# Nanobody substitutions against an XRE family transcriptional regulator

The starting design is a nanobody modelled against a DNA-binding XRE family transcriptional regulator from Rhodobacterales, sitting across helical surfaces and neighbouring loops. All structures and binding outcomes here are computed, not measured.

Target sequence, possibly a single domain: MRPDIILTPSDLAHVLKRRRKEFGVRQEELAGLFALSRFTVIAAESGEGDPKLSTVLKLVEALGLRLVAIPNVVADRLVLPDPPPPPPDHVDVDDADWEIGEGPQ

Starting nanobody: QVKLEESGGGSVQAGGSLRLSCAASGHSGIIINRGWFRQVPGKEREGVARINPRSGSTWYADSVRDRFTISQDNAKNTVYLQMNSLKLEDTAIYYCTLVTPDTGGRDYLGRVWGQGTQVTVSS

Backbone model:
């Protein structure tokens, strides 16, 4: 498989959201586990924010990823092992919602 | 060094029942969720059932809803999959899995897989 190329906040948001869903983890769970606000996670996954670099690095690490700097000529030749397939449809995780009745303030 | 060990697989006639077990060892941290995937040779691995150990919330694939029940025994660090009313389509290798931030002493999410156990349903 080819690696995901991240050029924009939207590219980053897509990668973060997909990775979180692959783990079956809710946004509020991810936030709580790694000392982030849920609004920070929601904003990063929206693709419309401009998250701080420190936030990006924290989310990337929390989801078991690394940022690497690779010359384009090397990156063009990268082939990654196929990942295990994600769960089919409907992992029970919210995209932007919370568990009902709480509001974690 | 989290290790998962499945048991309880085997052969059964359609309409029968089996219970799978998956014991976790070498783990001392938080488990975010745990559950079961299955794979028919030549096809993609698919999710079957998942439980959140803290809340007790469960999820099931539509194909197994109302026939399979996931449960856990915290004292034994074990998750179970009760499979009732088995169909030919349920024939697969069943893999247990869990998600934890503590896979190697680093603070990031990781998924651990068992080695798989065969379930065969015959007519």
């Amino acid at each position: 498989m080819r690696p995901d190329i991240i050029l924009t906040p939207s590219d980053l948001a897509h990668v973060l959201k997909r990775r979180r869903k692959e783990f079956g983890v809710r946004q509020e769970e991810l936030a709580g586990l790694f000392a982030l606000s849920r609004f920070t996670v929601i904003a990063a996954e929206s693709g419309e924010g401009d998250p701080k670099l420190s936030t990006v690095l924290k989310l990337v690490e929390a989801l078991g990823l690394r940022l690497v700097a690779i010359p384009n000529v090397v990156a063009d030749r990268l082939v990654l092992p196929d990942p295990p397939p994600p769960p089919p449809d409907h992992v029970d995780v919210d995209d932007a919602d919370w568990e009902i009745g709480e509001g974690p303030q | 060094q989290v290790k998962l060990e499945e048991s309880g697989g085997g052969s059964v006639q359609a309409g029968g029942s089996l219970r799978l077990s998956c014991a976790a060892s070498g783990h001392s941290g938080i488990i975010i969720n745990r559950g079961w995937f299955r794979q028919v040779p030549g096809k993609e691995r698919e999710g079957v059932a998942r439980i959140n150990p803290r809340s007790g919330s469960t999820w099931y694939a539509d194909s197994v809803r109302d026939r399979f029940t996931i449960s856990q025994d915290n004292a034994k660090n074990t998750v179970y999959l009760q499979m009732n009313s088995l169909k030919l389509e349920d024939t697969a290798i069943y893999y247990c899995t869990l998600v934890t931030p503590d896979t190697g002493g680093r603070d990031y999410l990781g998924r651990v897989w068992g080695q798989g156990t065969q379930v065969t349903v015959s007519s």

Numbering is sequential along each chain and follows no antibody scheme.

In CDR3, Leu109 rests against target Phe23, Val25 and Phe34 and makes a backbone-to-backbone hydrogen bond with target Ala62. Binder Val99 and Arg111 also meet target Phe23, while binder Tyr108 lies on target Ala62 and Gly64. In CDR1, Ile32 contacts target Leu33, and Asn33 hydrogen-bonds to the backbone of target Phe23 and Gly24. CDR2 reaches target Glu29 and His90, and the framework touches target Pro85 and Pro87.

Each variant is built on, and compared with, the best design so far, called the incumbent. Substitutions are always in the binder.

## L109A

L109A is predicted to be very harmful. The model no longer places the binder reliably. Alanine could still make the backbone bond to target Ala62, so the likely cause is the missing leucine side chain, which covers the hydrophobic patch of target Phe23, Val25 and Phe34.

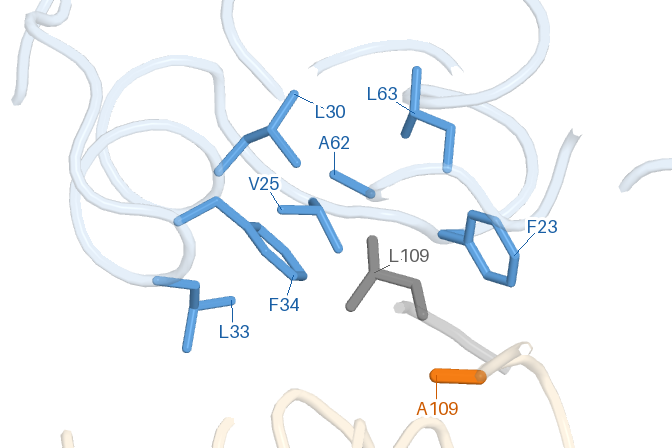
L109A overlaid near target Phe23, Val25 and Phe34, with the old side chain gray, the new one orange and target residues blue. In every panel, a dashed line is a polar contact in that particular model; the text goes by what most predictions agree on, which may be fewer bonds.

## N33H+D107E+L109M

N33H+D107E+L109M gives a predicted loss. No dependable pose emerges. Histidine changes the geometry available for bonding to the target backbone, glutamate lengthens a side chain grazing target Phe34, and methionine replaces branched leucine with a flexible chain. Their effects cannot be separated.

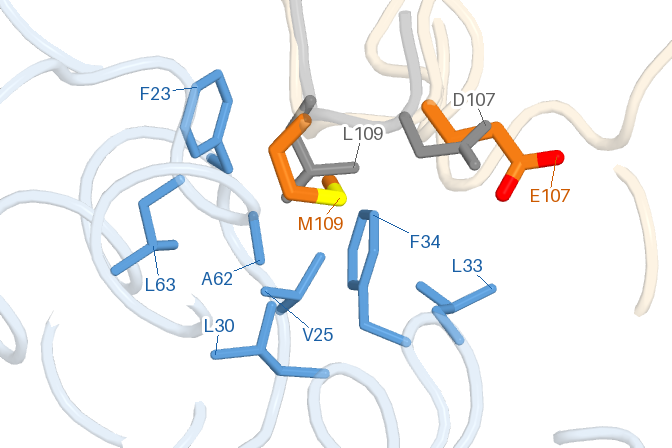
L109M and D107E beside target Phe23, Phe34 and Ala62.

## G110A

G110A is predicted to be helpful and is carried forward. This CDR3 position only brushes target Phe23, before and after, so contacts do not explain the gain. Alanine allows fewer backbone conformations than glycine and may steady the loop beside binder Leu109.

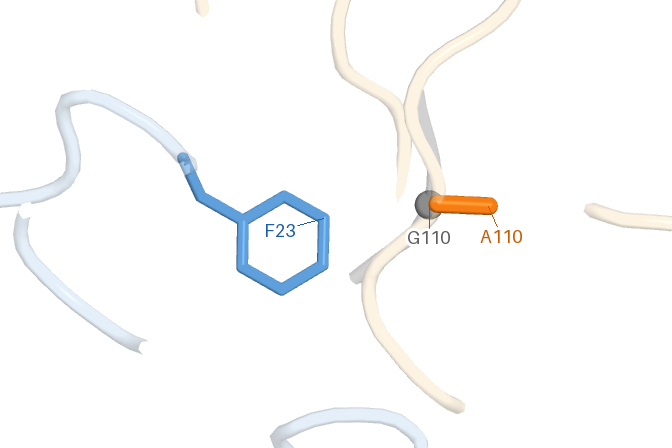
G110A overlaid next to target Phe23.

## I32T+D107F+R111S

A large predicted loss follows I32T+D107F+R111S. The binder's placement becomes uncertain. Threonine offers target Leu33 less hydrophobic surface, and serine probably cannot reach the backbone of target Glu22, where Arg111 hydrogen-bonds. Phenylalanine also adds bulk at the lightly engaged position 107. Any of these could contribute.

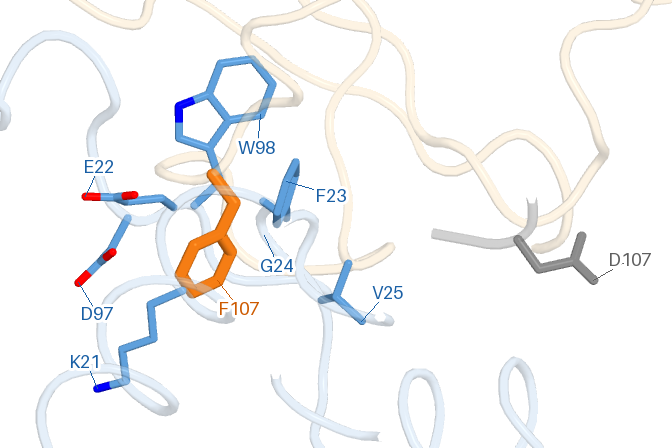
D107F overlaid, with target Glu22, Phe23 and Trp98.

## N52V+D107I

N52V+D107I is predicted to be harmless but brings no gain, so the incumbent stays. The pose shifts, yet CDR2 position 52 still skims target Glu29, and position 107 still skims target Phe34 while leaving Ala62. Such marginal contacts may explain why both accept hydrophobic replacements.

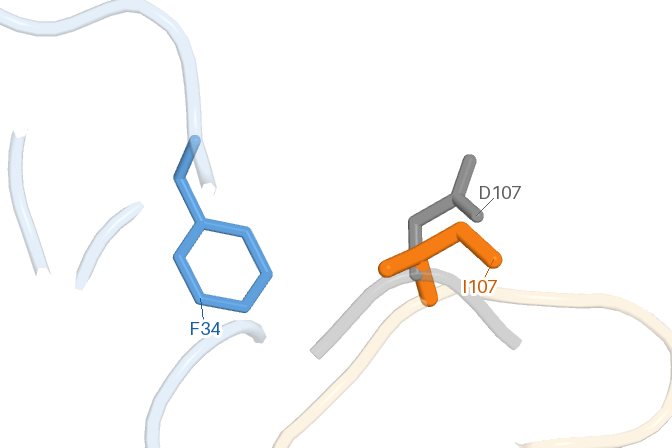
D107I beside target Phe34.

## N33Q+S57T

N33Q+S57T is predicted to be strongly harmful. In a shifted pose, Gln33 bonds to the backbone of target Phe23 but no longer Gly24. CDR2 position 57 moves from target Gly101 to Ile100, and binder Ile32 gains target Val25. The longer amide may fit the backbone less well, though its effect is not isolated.

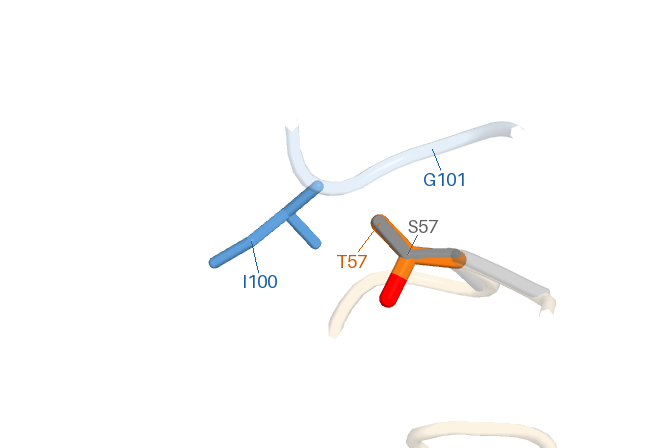
S57T overlaid near target Ile100 and Gly101.

## S57V+L109V+A110Y

For S57V+L109V+A110Y, the predicted loss is large. The complex has no well-defined arrangement. Val109 has less reach into the hydrophobic patch, Tyr110 may crowd target Phe23, and Val57 removes a hydroxyl beside target Gly101. The shortened residue 109 is a plausible contributor, given L109A.

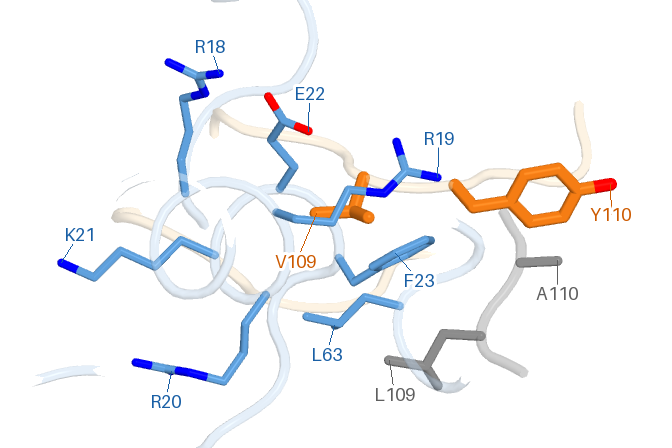
L109V and A110Y overlaid near target Glu22, Phe23 and Leu63.

## R50I+N52H

R50I+N52H is predicted to be very harmful. No reliable pose remains, although binder Arg50 and Asn52 make only glancing contact with target Glu99 and Glu29, respectively. Those contacts explain little. Removing a positive charge near an acidic stretch of the target may matter, as may the histidine ring.

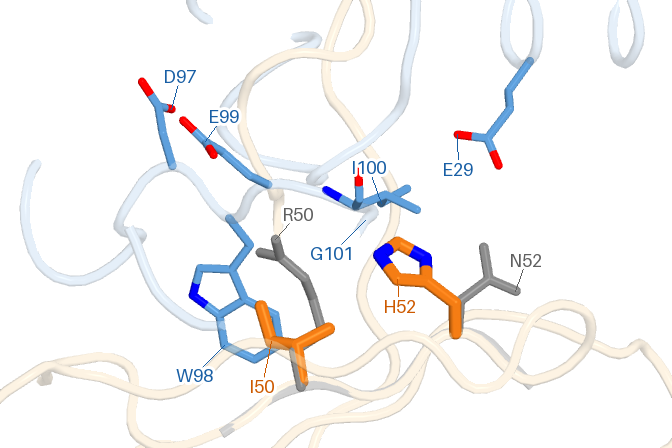
N52H and R50I overlaid near target Glu29, Trp98 and Glu99.

## I32L+L109Q

I32L+L109Q produces a large predicted loss. The model cannot settle on a placement. Leu32 keeps a hydrocarbon available for target Leu33, albeit differently branched. Gln109 would put a polar amide against target Phe23, Val25 and Phe34, which seems the likelier problem.

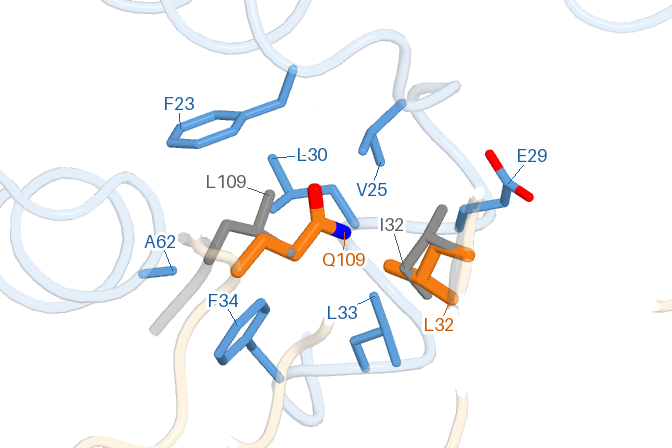
L109Q and I32L overlaid near target Phe23, Leu33 and Phe34.

## N33Q+G35R+S57K

N33Q+G35R+S57K is predicted to be severely harmful. The binding arrangement is unresolved. Glutamine again lengthens the residue that bonds to target Phe23 and Gly24. Arginine replaces a CDR1 glycine with no stable target contact, and lysine enlarges the serine beside target Gly101, so crowding is also possible.

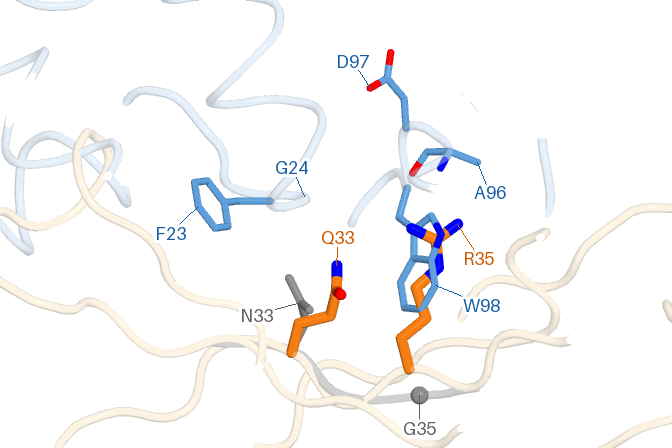
N33Q and G35R overlaid near target Phe23, Gly24 and Trp98.

## V99S+L109V

The predicted loss from V99S+L109V is large. No convincing pose is found. Both original residues lie against target Phe23, and making one polar while shortening the other probably leaves that ring poorly covered.

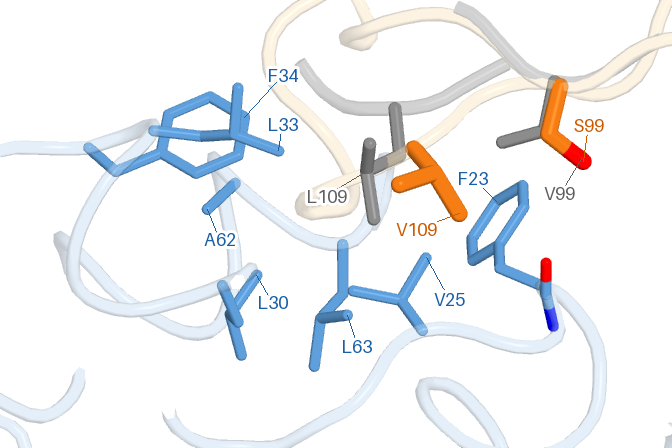
L109V and V99S overlaid near target Phe23, Val25 and Phe34.

## S57M+R111N

S57M+R111N is predicted to be markedly harmful. The binder lacks a settled position. Asparagine can donate hydrogen bonds but may be too short to reproduce Arg111's contacts with target Glu22 and Phe23. Methionine simultaneously adds bulk beside target Gly101, leaving the cause open.

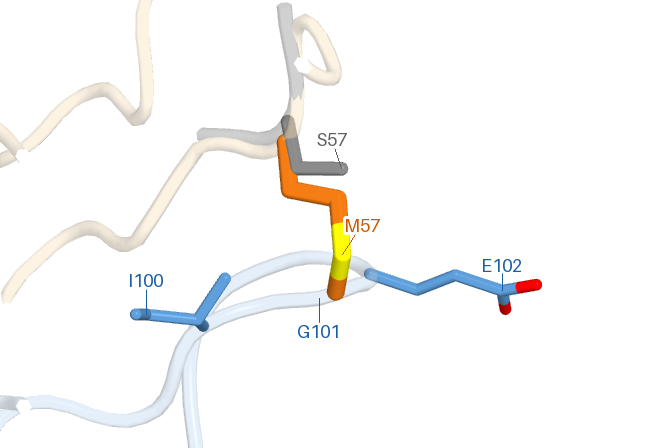
S57M overlaid near target Ile100, Gly101 and Glu102.

## R50M+V99F

R50M+V99F brings a large predicted loss. Its placement is unreliable. Phenylalanine could in principle stack with target Phe23, but may not fit the space valine occupies. Methionine also removes the positive charge near target Glu99.

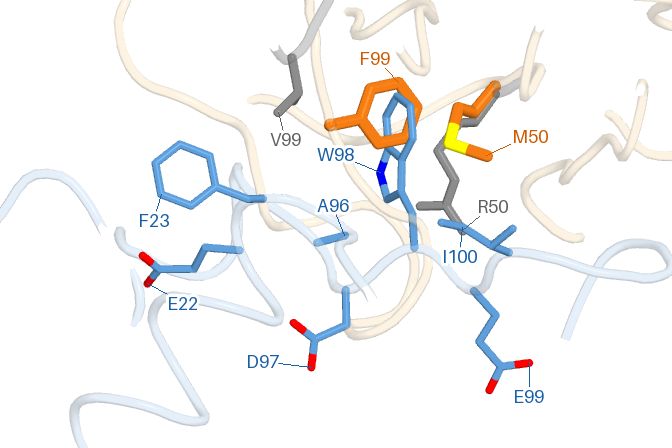
R50M and V99F overlaid near target Phe23, Trp98 and Glu99.

## S55D+P101L+D107N

S55D+P101L+D107N is a predicted gain and becomes the incumbent, retaining G110A. In CDR3, Pro101 only grazes target Leu33 and Phe34, whereas Leu101 sits against Phe34. Asn107 adds a light touch on target Glu61, where losing a negative charge may ease repulsion. Asp55 in CDR2, like the serine before it, has no stable contact.

Elsewhere, binder Arg50 gains target Gly24 and binder Leu109 loses target Val25. Better coverage of target Phe34 is an attractive explanation, but no substitution is tested alone.

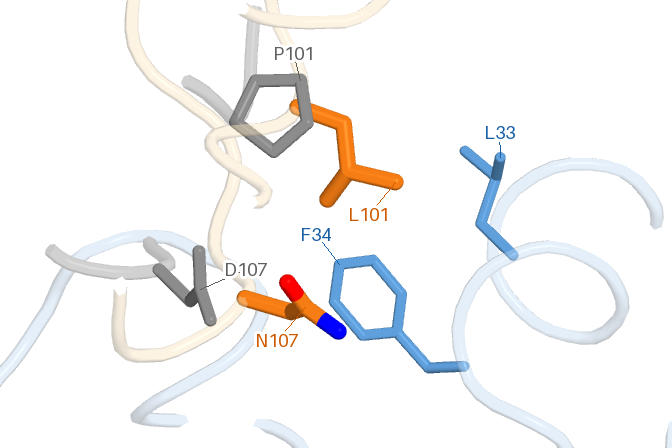
P101L and D107N overlaid near target Leu33 and Phe34.

## P53I+D102V

P53I+D102V is predicted to be helpful, and both substitutions join the incumbent. Neither position contacts the target consistently, before or after. Binder Trp59, however, now rests on target His90 and leaves target Trp98. The benefit may be indirect, through the shapes of CDR2 and CDR3.

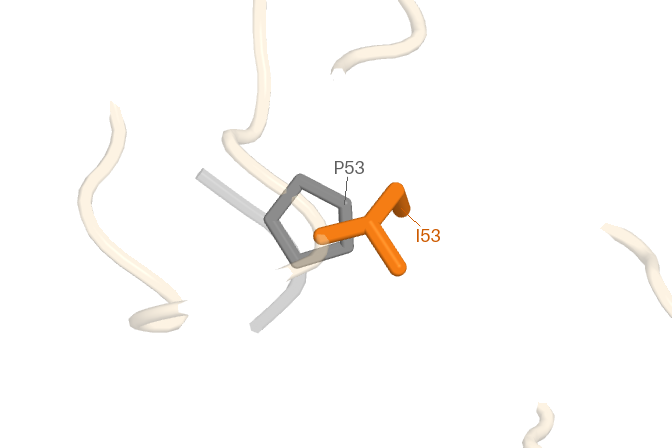
P53I, with no target residue close enough to be drawn.

## N33Y+V99W+R106E

N33Y+V99W+R106E is predicted to be highly harmful. A dependable pose is lost. Two large rings replace compact residues beside target Phe23. Binder Arg106 in the incumbent forms a salt bridge with target Glu61, although it also lies near target Arg66. Reversing its charge could relieve one repulsion while creating another.

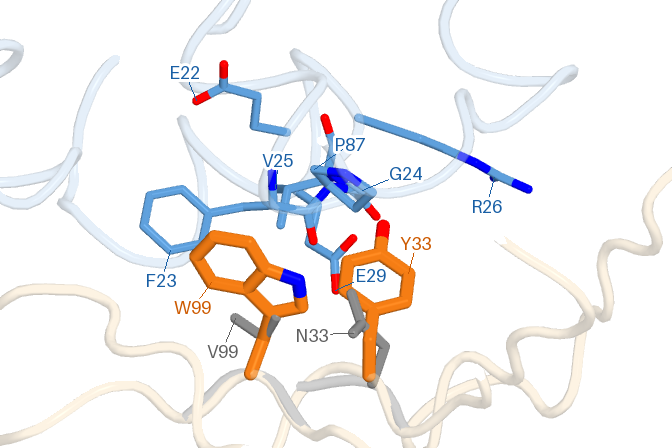
N33Y and V99W overlaid near target Phe23, Gly24 and Val25.

## S57N+R106Y+L109A

With S57N+R106Y+L109A comes a large predicted loss. The model offers no firm placement. Asn57 alters a faint contact with target Arg26, and Tyr106 cannot form the salt bridge to target Glu61. L109A, already harmful alone in the starting design, may suffice to explain the result.

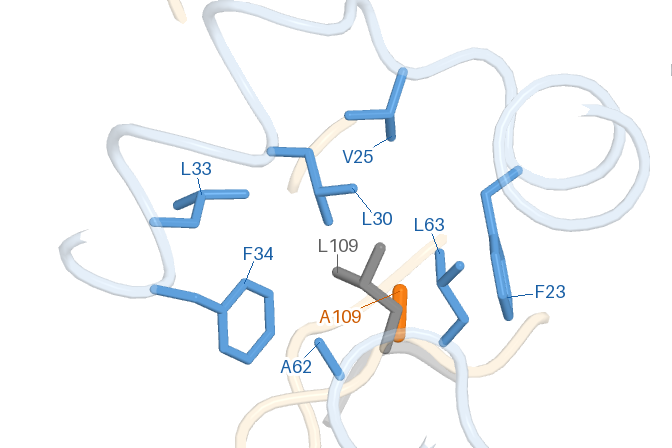
L109A overlaid near target Phe23, Phe34 and Ala62.

## V99Y+N107V

V99Y+N107V is predicted to be very harmful. The pose is again uncertain. Position 107 tolerates isoleucine in an earlier variant, so suspicion falls mainly on tyrosine crowding target Phe23, though the backgrounds differ.

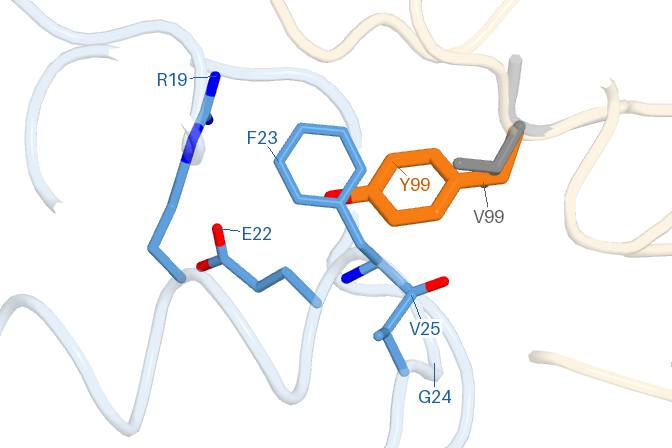
V99Y overlaid near target Glu22, Phe23 and Gly24.

## The resulting design

The best design carries P53I+S55D+P101L+D102V+D107N+G110A and is predicted to be a large gain over the start.

Final nanobody: QVKLEESGGGSVQAGGSLRLSCAASGHSGIIINRGWFRQVPGKEREGVARINIRDGSTWYADSVRDRFTISQDNAKNTVYLQMNSLKLEDTAIYYCTLVTLVTGGRNYLARVWGQGTQVTVSS

Its interface is modelled with moderate confidence. In this model, binder Asp55 forms a salt bridge with target Arg26, and binder Arg111 lies against target Pro87 while keeping its bond to the backbone of target Glu22.

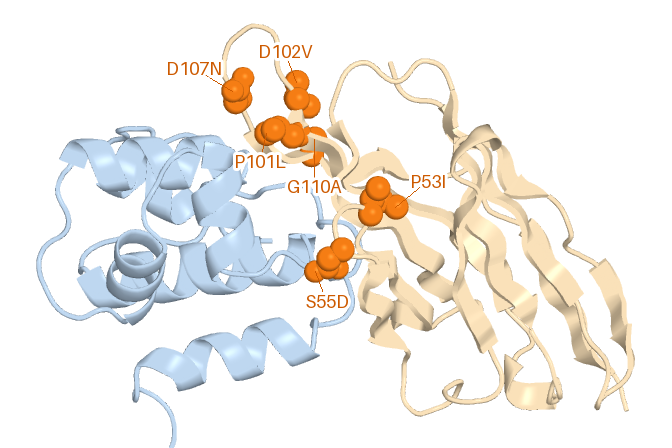
The whole final complex, with the target pale blue, the binder pale orange and side chains that differ from the start as orange spheres.

## What the predictions favor against this target

The predictions favor well-fitted aliphatic side chains on target Phe23, Leu33 and Phe34. Leucine at binder position 109 has the clearest support, since shortening it to alanine is enough for a large predicted loss. Binder Val99, Ile32 and Leu101 extend that coverage, and alanine is preferred to glycine at position 110.

Around this patch, the models favor binder Asn33 bonding to the backbone of target Phe23 and Gly24, and long, positive arginines at binder positions 106 and 111 reaching target Glu61 and Glu22. Binder Arg50, Tyr108 and Trp59 add packing, while the framework covers the target's proline-rich loop. Support for these residues comes only from combined substitutions or modelled contacts.

The predictions argue against smaller or polar residues at binder position 109. More tentatively, they disfavor aromatic rings or serine at 99, larger residues at 33 and 57, shorter ones at 111, and loss of the positive charge at 50 or 106. They leave more freedom at lightly engaged position 107 and at loop positions just outside the interface.